# Reshaping a minibinder against a Mucorineae Mrr domain protein

The surface to be covered is an exposed β-strand, flanked by a second strand and a helix, on a type IV restriction endonuclease Mrr domain-containing protein from Mucorineae. A 65-residue minibinder pairs its first strand with this edge through backbone hydrogen bonds.

Target sequence: MIVQQIVKRHISSRKSLSSFLEQTDKDITTSVYRGTLFELQTLETLTTTAGMNLEHVGGKSDGGIDLRGQWFDNINVLVQCKNTKQGCTPDQIRELIGTVASFSTTRNKIIGILATVSRKQSNNNQFTPDVLQQFRMSTTALGLMTIKDTTLKSIMFNKKAQTILKGLTITTEYDALGDEFLVIDLPSKKG

Starting binder: MRFKIRVSGRRLSPEQQAAVLDRYRELAEVTDPDSDLFLQFEDEDGRKHIYARVPDGGEPREIPV

In silico complex, binder last:
């Protein structure tokens, strides 16, 4: 049952983030600490909200990939995490495009995702027109997302990714307190 | 893909309606025109409102309930 699989992934991702946070000998003011924290927060968020099965590679993979794995068992996902004041730049999306293209074949489904920290007071689009143009025009399947702590604040997919994700429903939910969160639903068959 | 914006458990003031319509416009800008995009909420009188995109990319139009 899909709910039980989501719960298993949630427990595993919380263990990794929890283990990192329990390390009391780390200097929490360093950029290395904040970068690793965001990578693990992103891992937990994608596991719990989207049901992805990802592993944290910690920058060991070429091309700046921080997380990799599968979504719905048959879609390969590569995630770059950027926790910088500048947010997403055109150079970063071009790097992701190149990395995804290097792993793409005619037989595999692959989506590259760039995740950054949500920095807007509202959930308005924080990506520049140049970044959005590169994202939209790419023939590579791409996602852009913003995350605050372990909450998915926004997610966008370009046309190529939307074709791969046919049948998916993304709902932006506002609760009774006015808090925004995303719900991702897949019908009985994956697209 | 299908995209929705749904407000649960409360009715919206005119200011809140404008805010969710702004969110709708942000999503419409990056969503494949062939994908469905819906906004659903209740106003202060409890009337349901459903908005959908139009084929030519103009302002969203309210669907009669």
């Amino acid at each position: 049952m899909i709910v039980q699989q989501i719960v298993k992934r949630h427990i595993s991702s919380r263990k990794s983030l929890s283990s990192f946070l329990e390390q009391t000998d780390k200097d929490i003011t360093t950029s290395v600490y904040r970068g690793t924290l965001f990578e693990l927060q992103t891992l937990e968020t994608l596991t719990t909200t989207a049901g992805m099965n990802l592993e944290h590679v910690g920058g060991k993979s070429d091309g700046g990939i921080d997380l990799r794995g599968q979504w719905f068992d048959n879609i390969n996902v590569l995630v770059q995490c950027k926790n910088t004041k500048q947010g997403c730049t055109p150079d970063q999306i071009r790097e992701l495009i190149g990395t995804v293209a290097s792993f793409s074949t005619t037989r595999n489904k692959i989506i590259g995702i760039l995740a950054t920290v949500s920095r807007k007071q509202s959930n308005n689009n924080q990506f520049t027109p140049d970044v959005l143009q590169q994202f939209r025009m790419s023939t590579t399947a791409l996602g852009l997302m913003t995350i605050k702590d372990t909450t998915l604040k926004s997610i966008m997919f370009n046309k190529k990714a939307q074709t791969i994700l046919k049948g998916l429903t993304i709902t932006t939910e506002y609760d009774a307190l006015g808090d925004e969160f995303l719900v991702i639903d897949l019908p009985s068959k994956k697209g | 893909m299908r995209f929705k914006i749904r407000v649960s458990g409360r009715r919206l003031s005119p200011e809140q309606q404008a805010a969710v319509l702004d969110r709708y416009r942000e999503l419409a800008e990056v969503t494949d025109p062939d994908s469905d995009l819906f906004l659903q909420f209740e106003d202060e009188d409890g009337r349901k409102h459903i908005y959908a995109r139009v084929p030519d990319g103009g302002e969203p139009r309210e669907i009669p309930v």

All structures here, and all verdicts on whether a replacement strengthens, weakens or maintains binding, are computed rather than measured. Each trial starts from the best design so far, and only improvements are carried forward.

## Trial 1: I5W and R23V

Together, I5W and R23V reduce predicted binding. Originally, I5 in the binder's first strand lies against target Y174, while R23 in its first helix forms a salt bridge with target E180. The variant cannot be placed reliably, so added bulk and lost charge both remain possible causes.

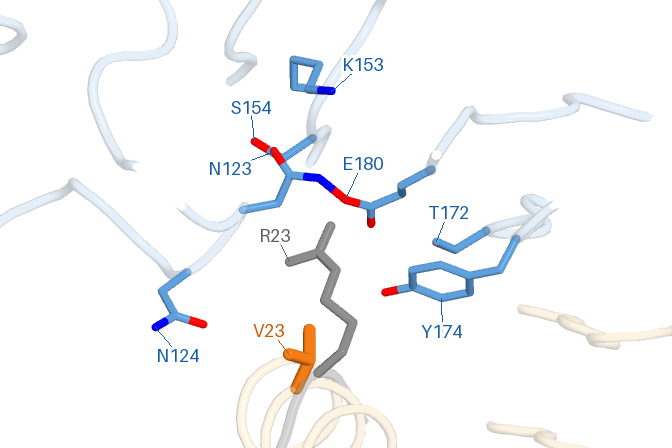
R23V, overlaid on the earlier pose near target Y174 and E180, with the old side chain gray, the new one orange and target residues blue. In every panel, a dashed line is a polar contact in that particular model; the text follows the consensus of the predictions, so the two can differ.

## Trial 2: F3Y

F3Y makes a far better predicted binder and is kept. The strand's phenylalanine touches target Q162 and I170. Tyrosine retains I170, meets target M156 and hydrogen-bonds to the backbone of target F157. Its added hydroxyl probably anchors the ring without sacrificing hydrophobic contact.

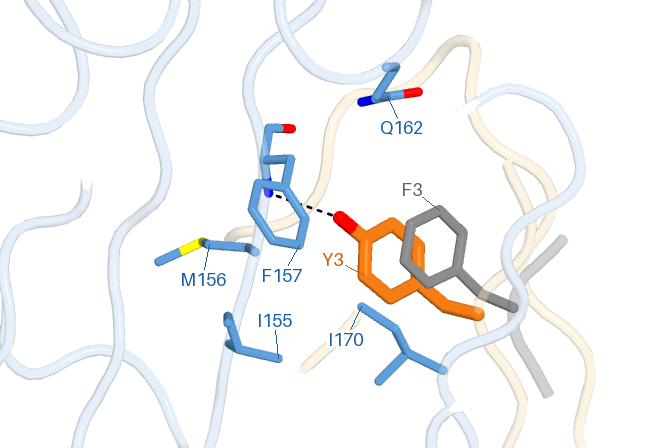
F3Y among target M156, F157, Q162 and I170.

## Trial 3: R2Y and R6H

With R2Y and R6H, predicted binding is greatly reduced. Binder position 2 keeps its contacts, but the shorter, mostly neutral H6 trades a salt bridge with target E173 for a hydrogen bond. Binder positions 6 and 8 also lose their backbone bonds to target Y174. The strand pairing appears to fray, though neither replacement is tested alone.

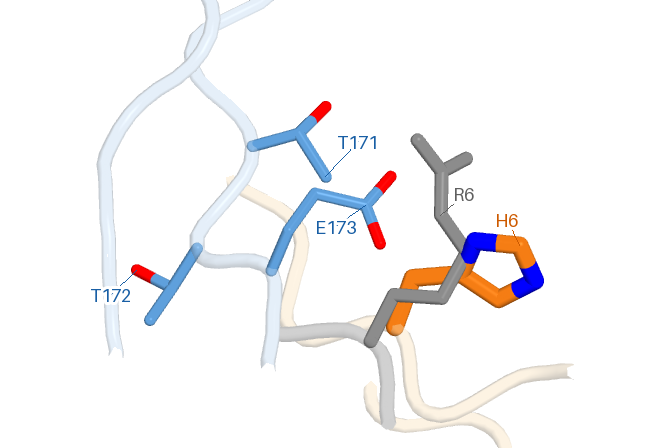
R6H beside target T171, T172 and E173.

## Trial 4: Y3V

Y3V scores below the best design so far. Valine only grazes target I170 and loses tyrosine's contacts with target M156 and F157, suggesting that a small hydrophobic group lacks the necessary reach.

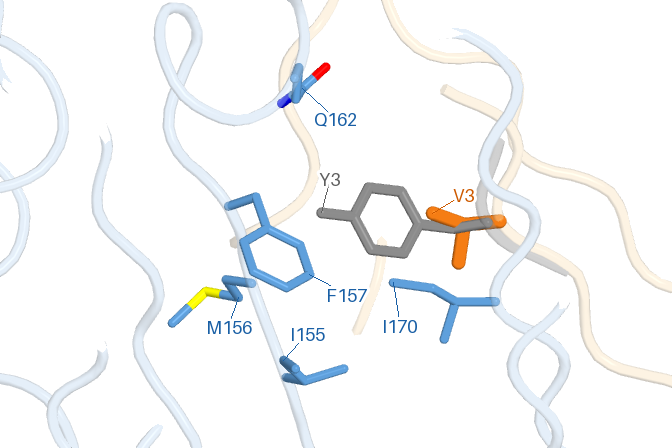
Y3V near target M156, F157 and I170.

## Trial 5: K4A and D34Y

Predicted binding is essentially unchanged by K4A and D34Y, so neither is kept. Alanine preserves the strand's backbone bonds to target I170 and T172. In a binder loop, Y34 gives up aspartate's salt bridge with target K159, while S35 gains a hydrogen bond to target Q162. The bridge may be dispensable, or its loss offset.

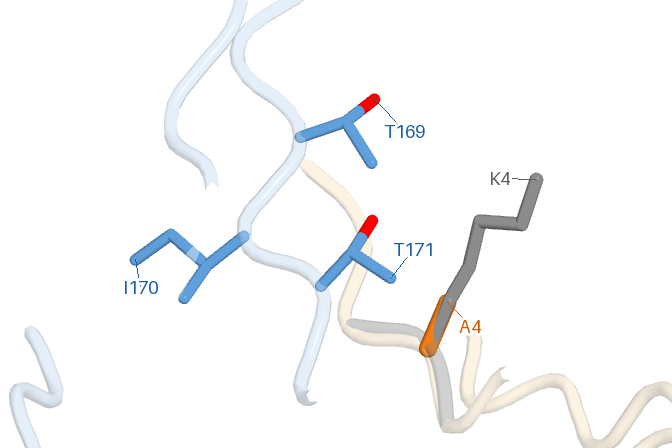
K4A alongside target T169, I170 and T171.

## Trial 6: E26K

E26K yields a poorer predicted binder. The helix's glutamate rests against target N123, whereas lysine only brushes target N124 and N125. Looser contact with this loop, or the charge reversal, may be responsible.

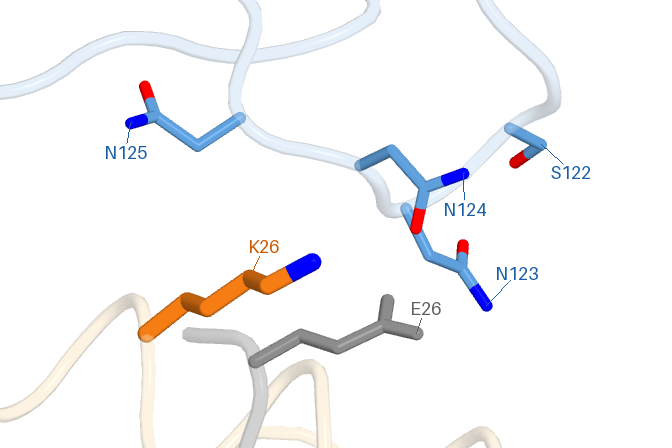
E26K by target N123, N124 and N125.

## Trial 7: R2K and Y3S

The pair R2K and Y3S scores far below the best design so far. Beforehand, binder R2 pairs with the backbone of target L168 and I170, and Y3 reaches target F157. No dependable arrangement emerges afterward. Losing the ring is a plausible cause, given Y3V, but R2K may contribute.

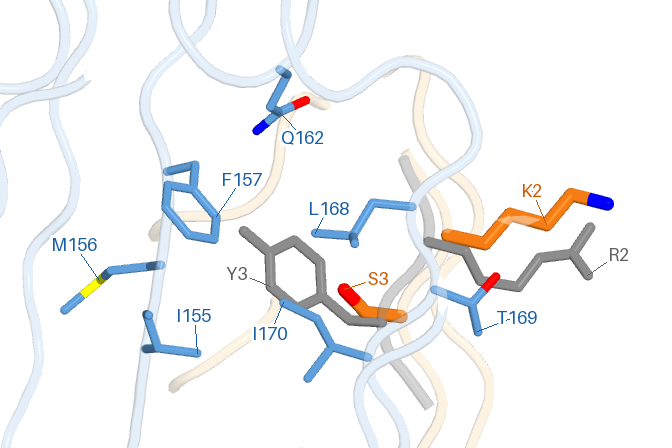
R2K and Y3S with target F157, L168, T169 and I170.

## Trial 8: I5L

Predicted binding is reduced by I5L. Leucine keeps the contact with target Y174 and adds target T172, so the contacts do not explain the decline. One possibility is that β-branched isoleucine suits the strand better.

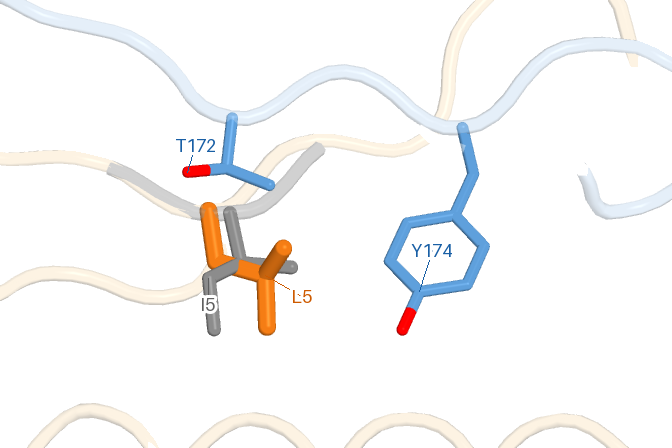
I5L next to target T172 and Y174.

## Trial 9: K4A

On its own, K4A scores about level with the best design so far and is not adopted. Alanine loses contact with target T169 but still touches T171 and bonds to the target backbone. This position seems to contribute mainly through its main chain.

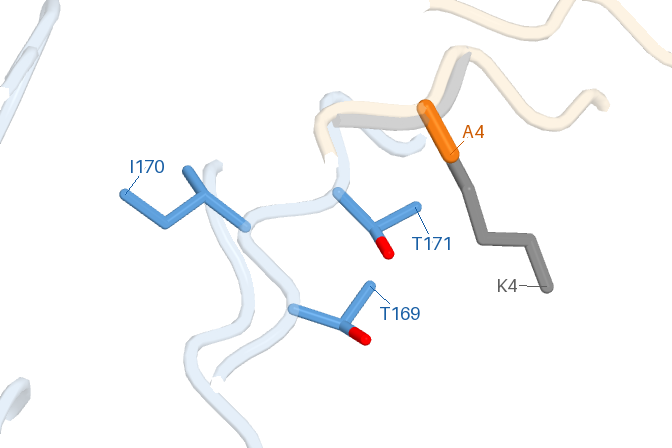
K4A opposite target T169, I170 and T171.

## Trial 10: V7A

V7A leaves predicted binding about the same. The smaller side chain hardly reaches target Y174, and neighbouring binder S8 loses its backbone bond to that residue. These losses appear tolerable, though valine stays.

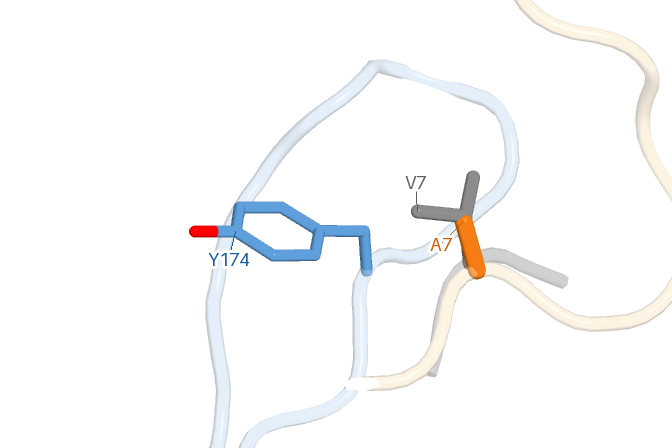
V7A beside target Y174.

## Trial 11: R10Y and D32L

The loop replacements R10Y and D32L give a poorer predicted binder. Y10 keeps arginine's contact with target A176 and adds a hydrogen bond to the backbone of target D175. L32 meets target R136, N158 and K159, where aspartate only skimmed the surface. Despite further hydrogen bonds elsewhere, binder D34 loses its salt bridge. That loss was tolerated in trial 5, so the contacts offer no clear explanation.

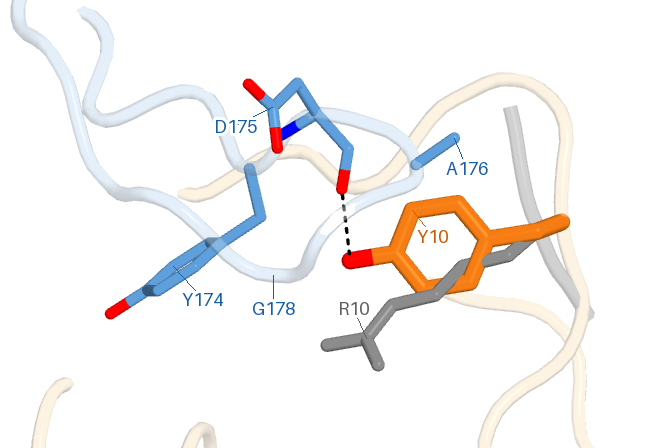
R10Y near target D175 and A176.

## Trial 12: V20Y

Predicted binding is improved by V20Y, which joins F3Y in the best design so far. Valine at this helix position makes no lasting target contact, but tyrosine reaches target Y174. The larger ring probably helps cover an aromatic side chain already touched by binder I5 and V7.

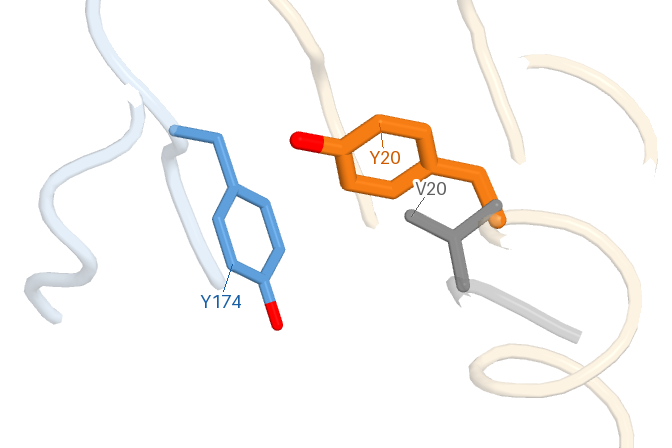
V20Y with target Y174.

## Trial 13: M1I

M1I scores below the best design so far. At the binder's N-terminus, both side chains contact a largely hydrophobic patch of target F157, Q162, L165, L168 and I170. Isoleucine even adds a backbone hydrogen bond to Q162. The contacts leave the decline unexplained, although flexible methionine may fit more comfortably.

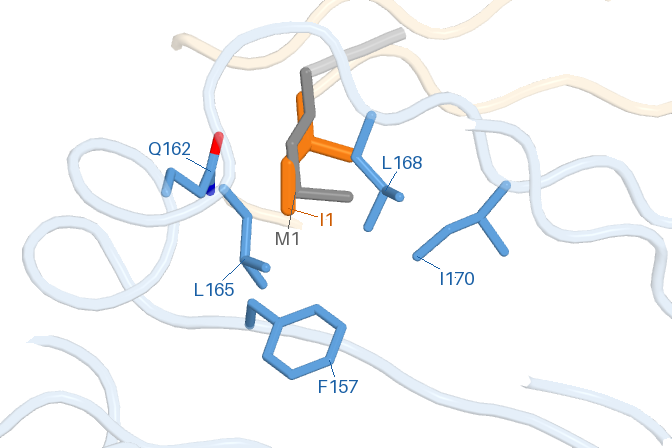
M1I amid target F157, Q162, L165, L168 and I170.

## Trial 14: M1K and R6Y

Combining M1K with R6Y makes a far poorer predicted binder, with no trustworthy placement on the target. Lysine brings charge to a position that faced a hydrophobic patch, and tyrosine cannot reproduce arginine's salt bridge with target E173. Either could be costly.

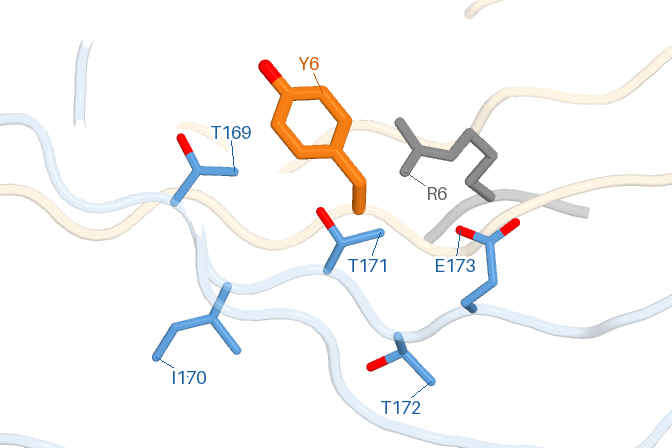
R6Y, overlaid on the earlier pose beside target T171 and E173.

## Trial 15: Q16E

After Q16E, predicted binding is effectively unchanged, and glutamine is retained. Neither residue at this helix position holds a target contact, which probably explains why the added charge matters little.

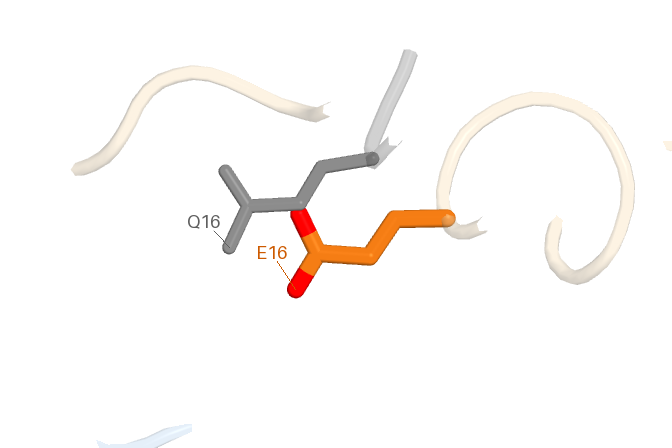
Q16E, with no target residue near enough to draw.

## Trial 16: R10V

R10V is a comparable predicted binder and is set aside. Both side chains lie against target A176, suggesting that this loop contact needs neither arginine's length nor its charge.

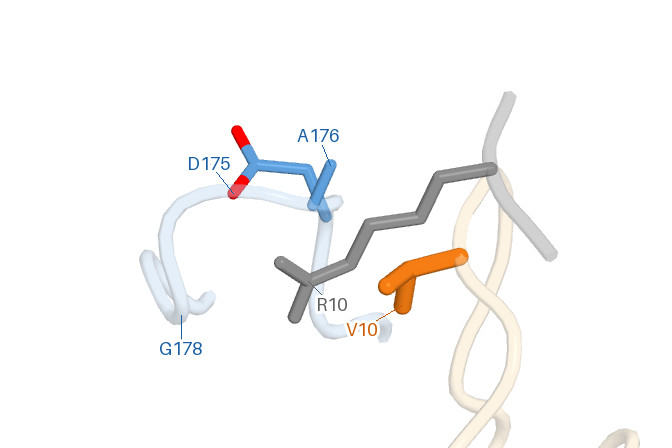
R10V by target D175, A176 and G178.

## Trial 17: Y3R and S8I

Y3R and S8I sharply reduce predicted binding. In the best design so far, Y3 touches target I170, while S8 hydrogen-bonds to target E173 and pairs with the backbone of Y174 and A176. The variant's placement is uncertain. Charge beside a hydrophobic residue and loss of serine's hydroxyl are both plausible penalties.

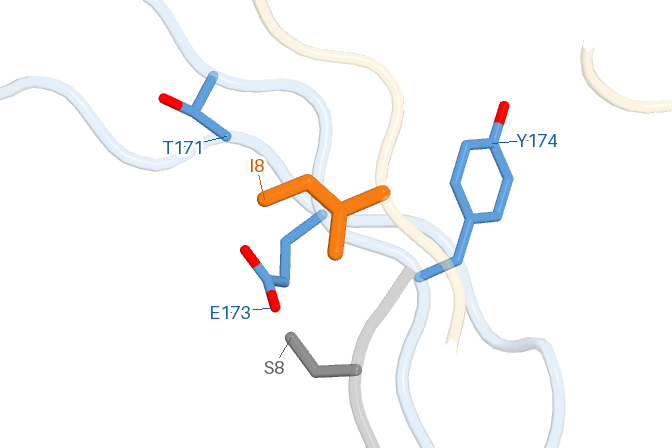
S8I, overlaid on the earlier pose near target E173 and Y174.

## Trial 18: R23K and D32Y

R23K with D32Y scores above the best design so far, and both are kept. Binder position 23 shifts from target Y174 to hydrogen bonds with target N123 and N124. Where D32 only grazed target K159 and Q162, Y32 lies against target M156 and hydrogen-bonds to the I155 backbone. Binder V30 and S35 also gain hydrogen bonds, to target R136 and Q162 respectively. Either replacement, or both, may supply the benefit.

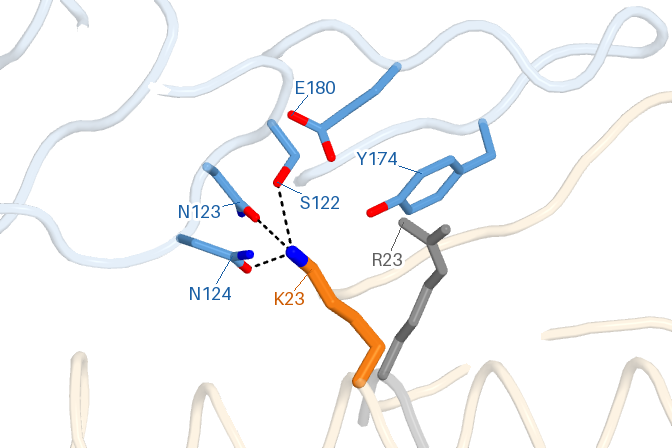
R23K among target N123, N124, Y174 and E180.

## The resulting design

The overall best design carries F3Y, V20Y, R23K and D32Y. It is a far better predicted binder than the start, with a confidently modelled interface.

Final binder: MRYKIRVSGRRLSPEQQAAYLDKYRELAEVTYPDSDLFLQFEDEDGRKHIYARVPDGGEPREIPV

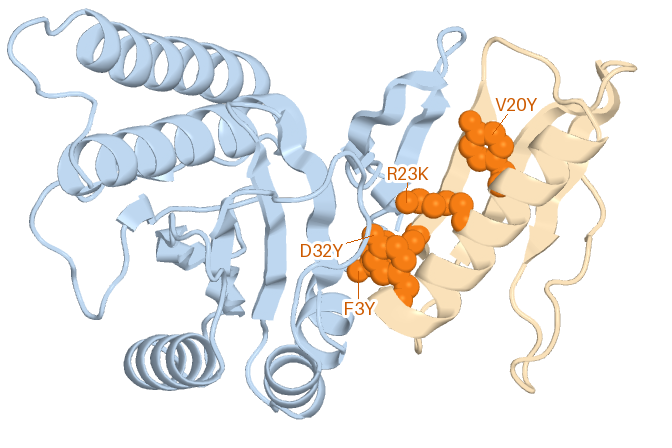
The final complex, with the target pale blue, the binder pale orange and side chains that differ from the start as orange spheres.

## What this target wants from a binder

The predictions favor a binder strand whose positions 2, 4, 6 and 8 pair with the target backbone from L168 to A176. Along it, they favor flexible, hydrophobic M1 near target F157 and L165, tyrosine at position 3 reaching the F157 backbone, and isoleucine at position 5. Binder R6 and S8 supply charged and polar partners for target E173.

Beyond the strand, they favor an aromatic ring at binder position 20 against target Y174, and K23 together with Y32, engaging the target's asparagine loop and M156. Binder positions 4, 7 and 10 tolerate smaller side chains, and position 16 tolerates a negative charge.

The predictions argue against shrinking binder position 3, placing lysine at 26, and even the conservative M1I and I5L. Replacing R6 or S8, or putting charge at 1 or 3, also looks risky, although that evidence comes only from paired replacements.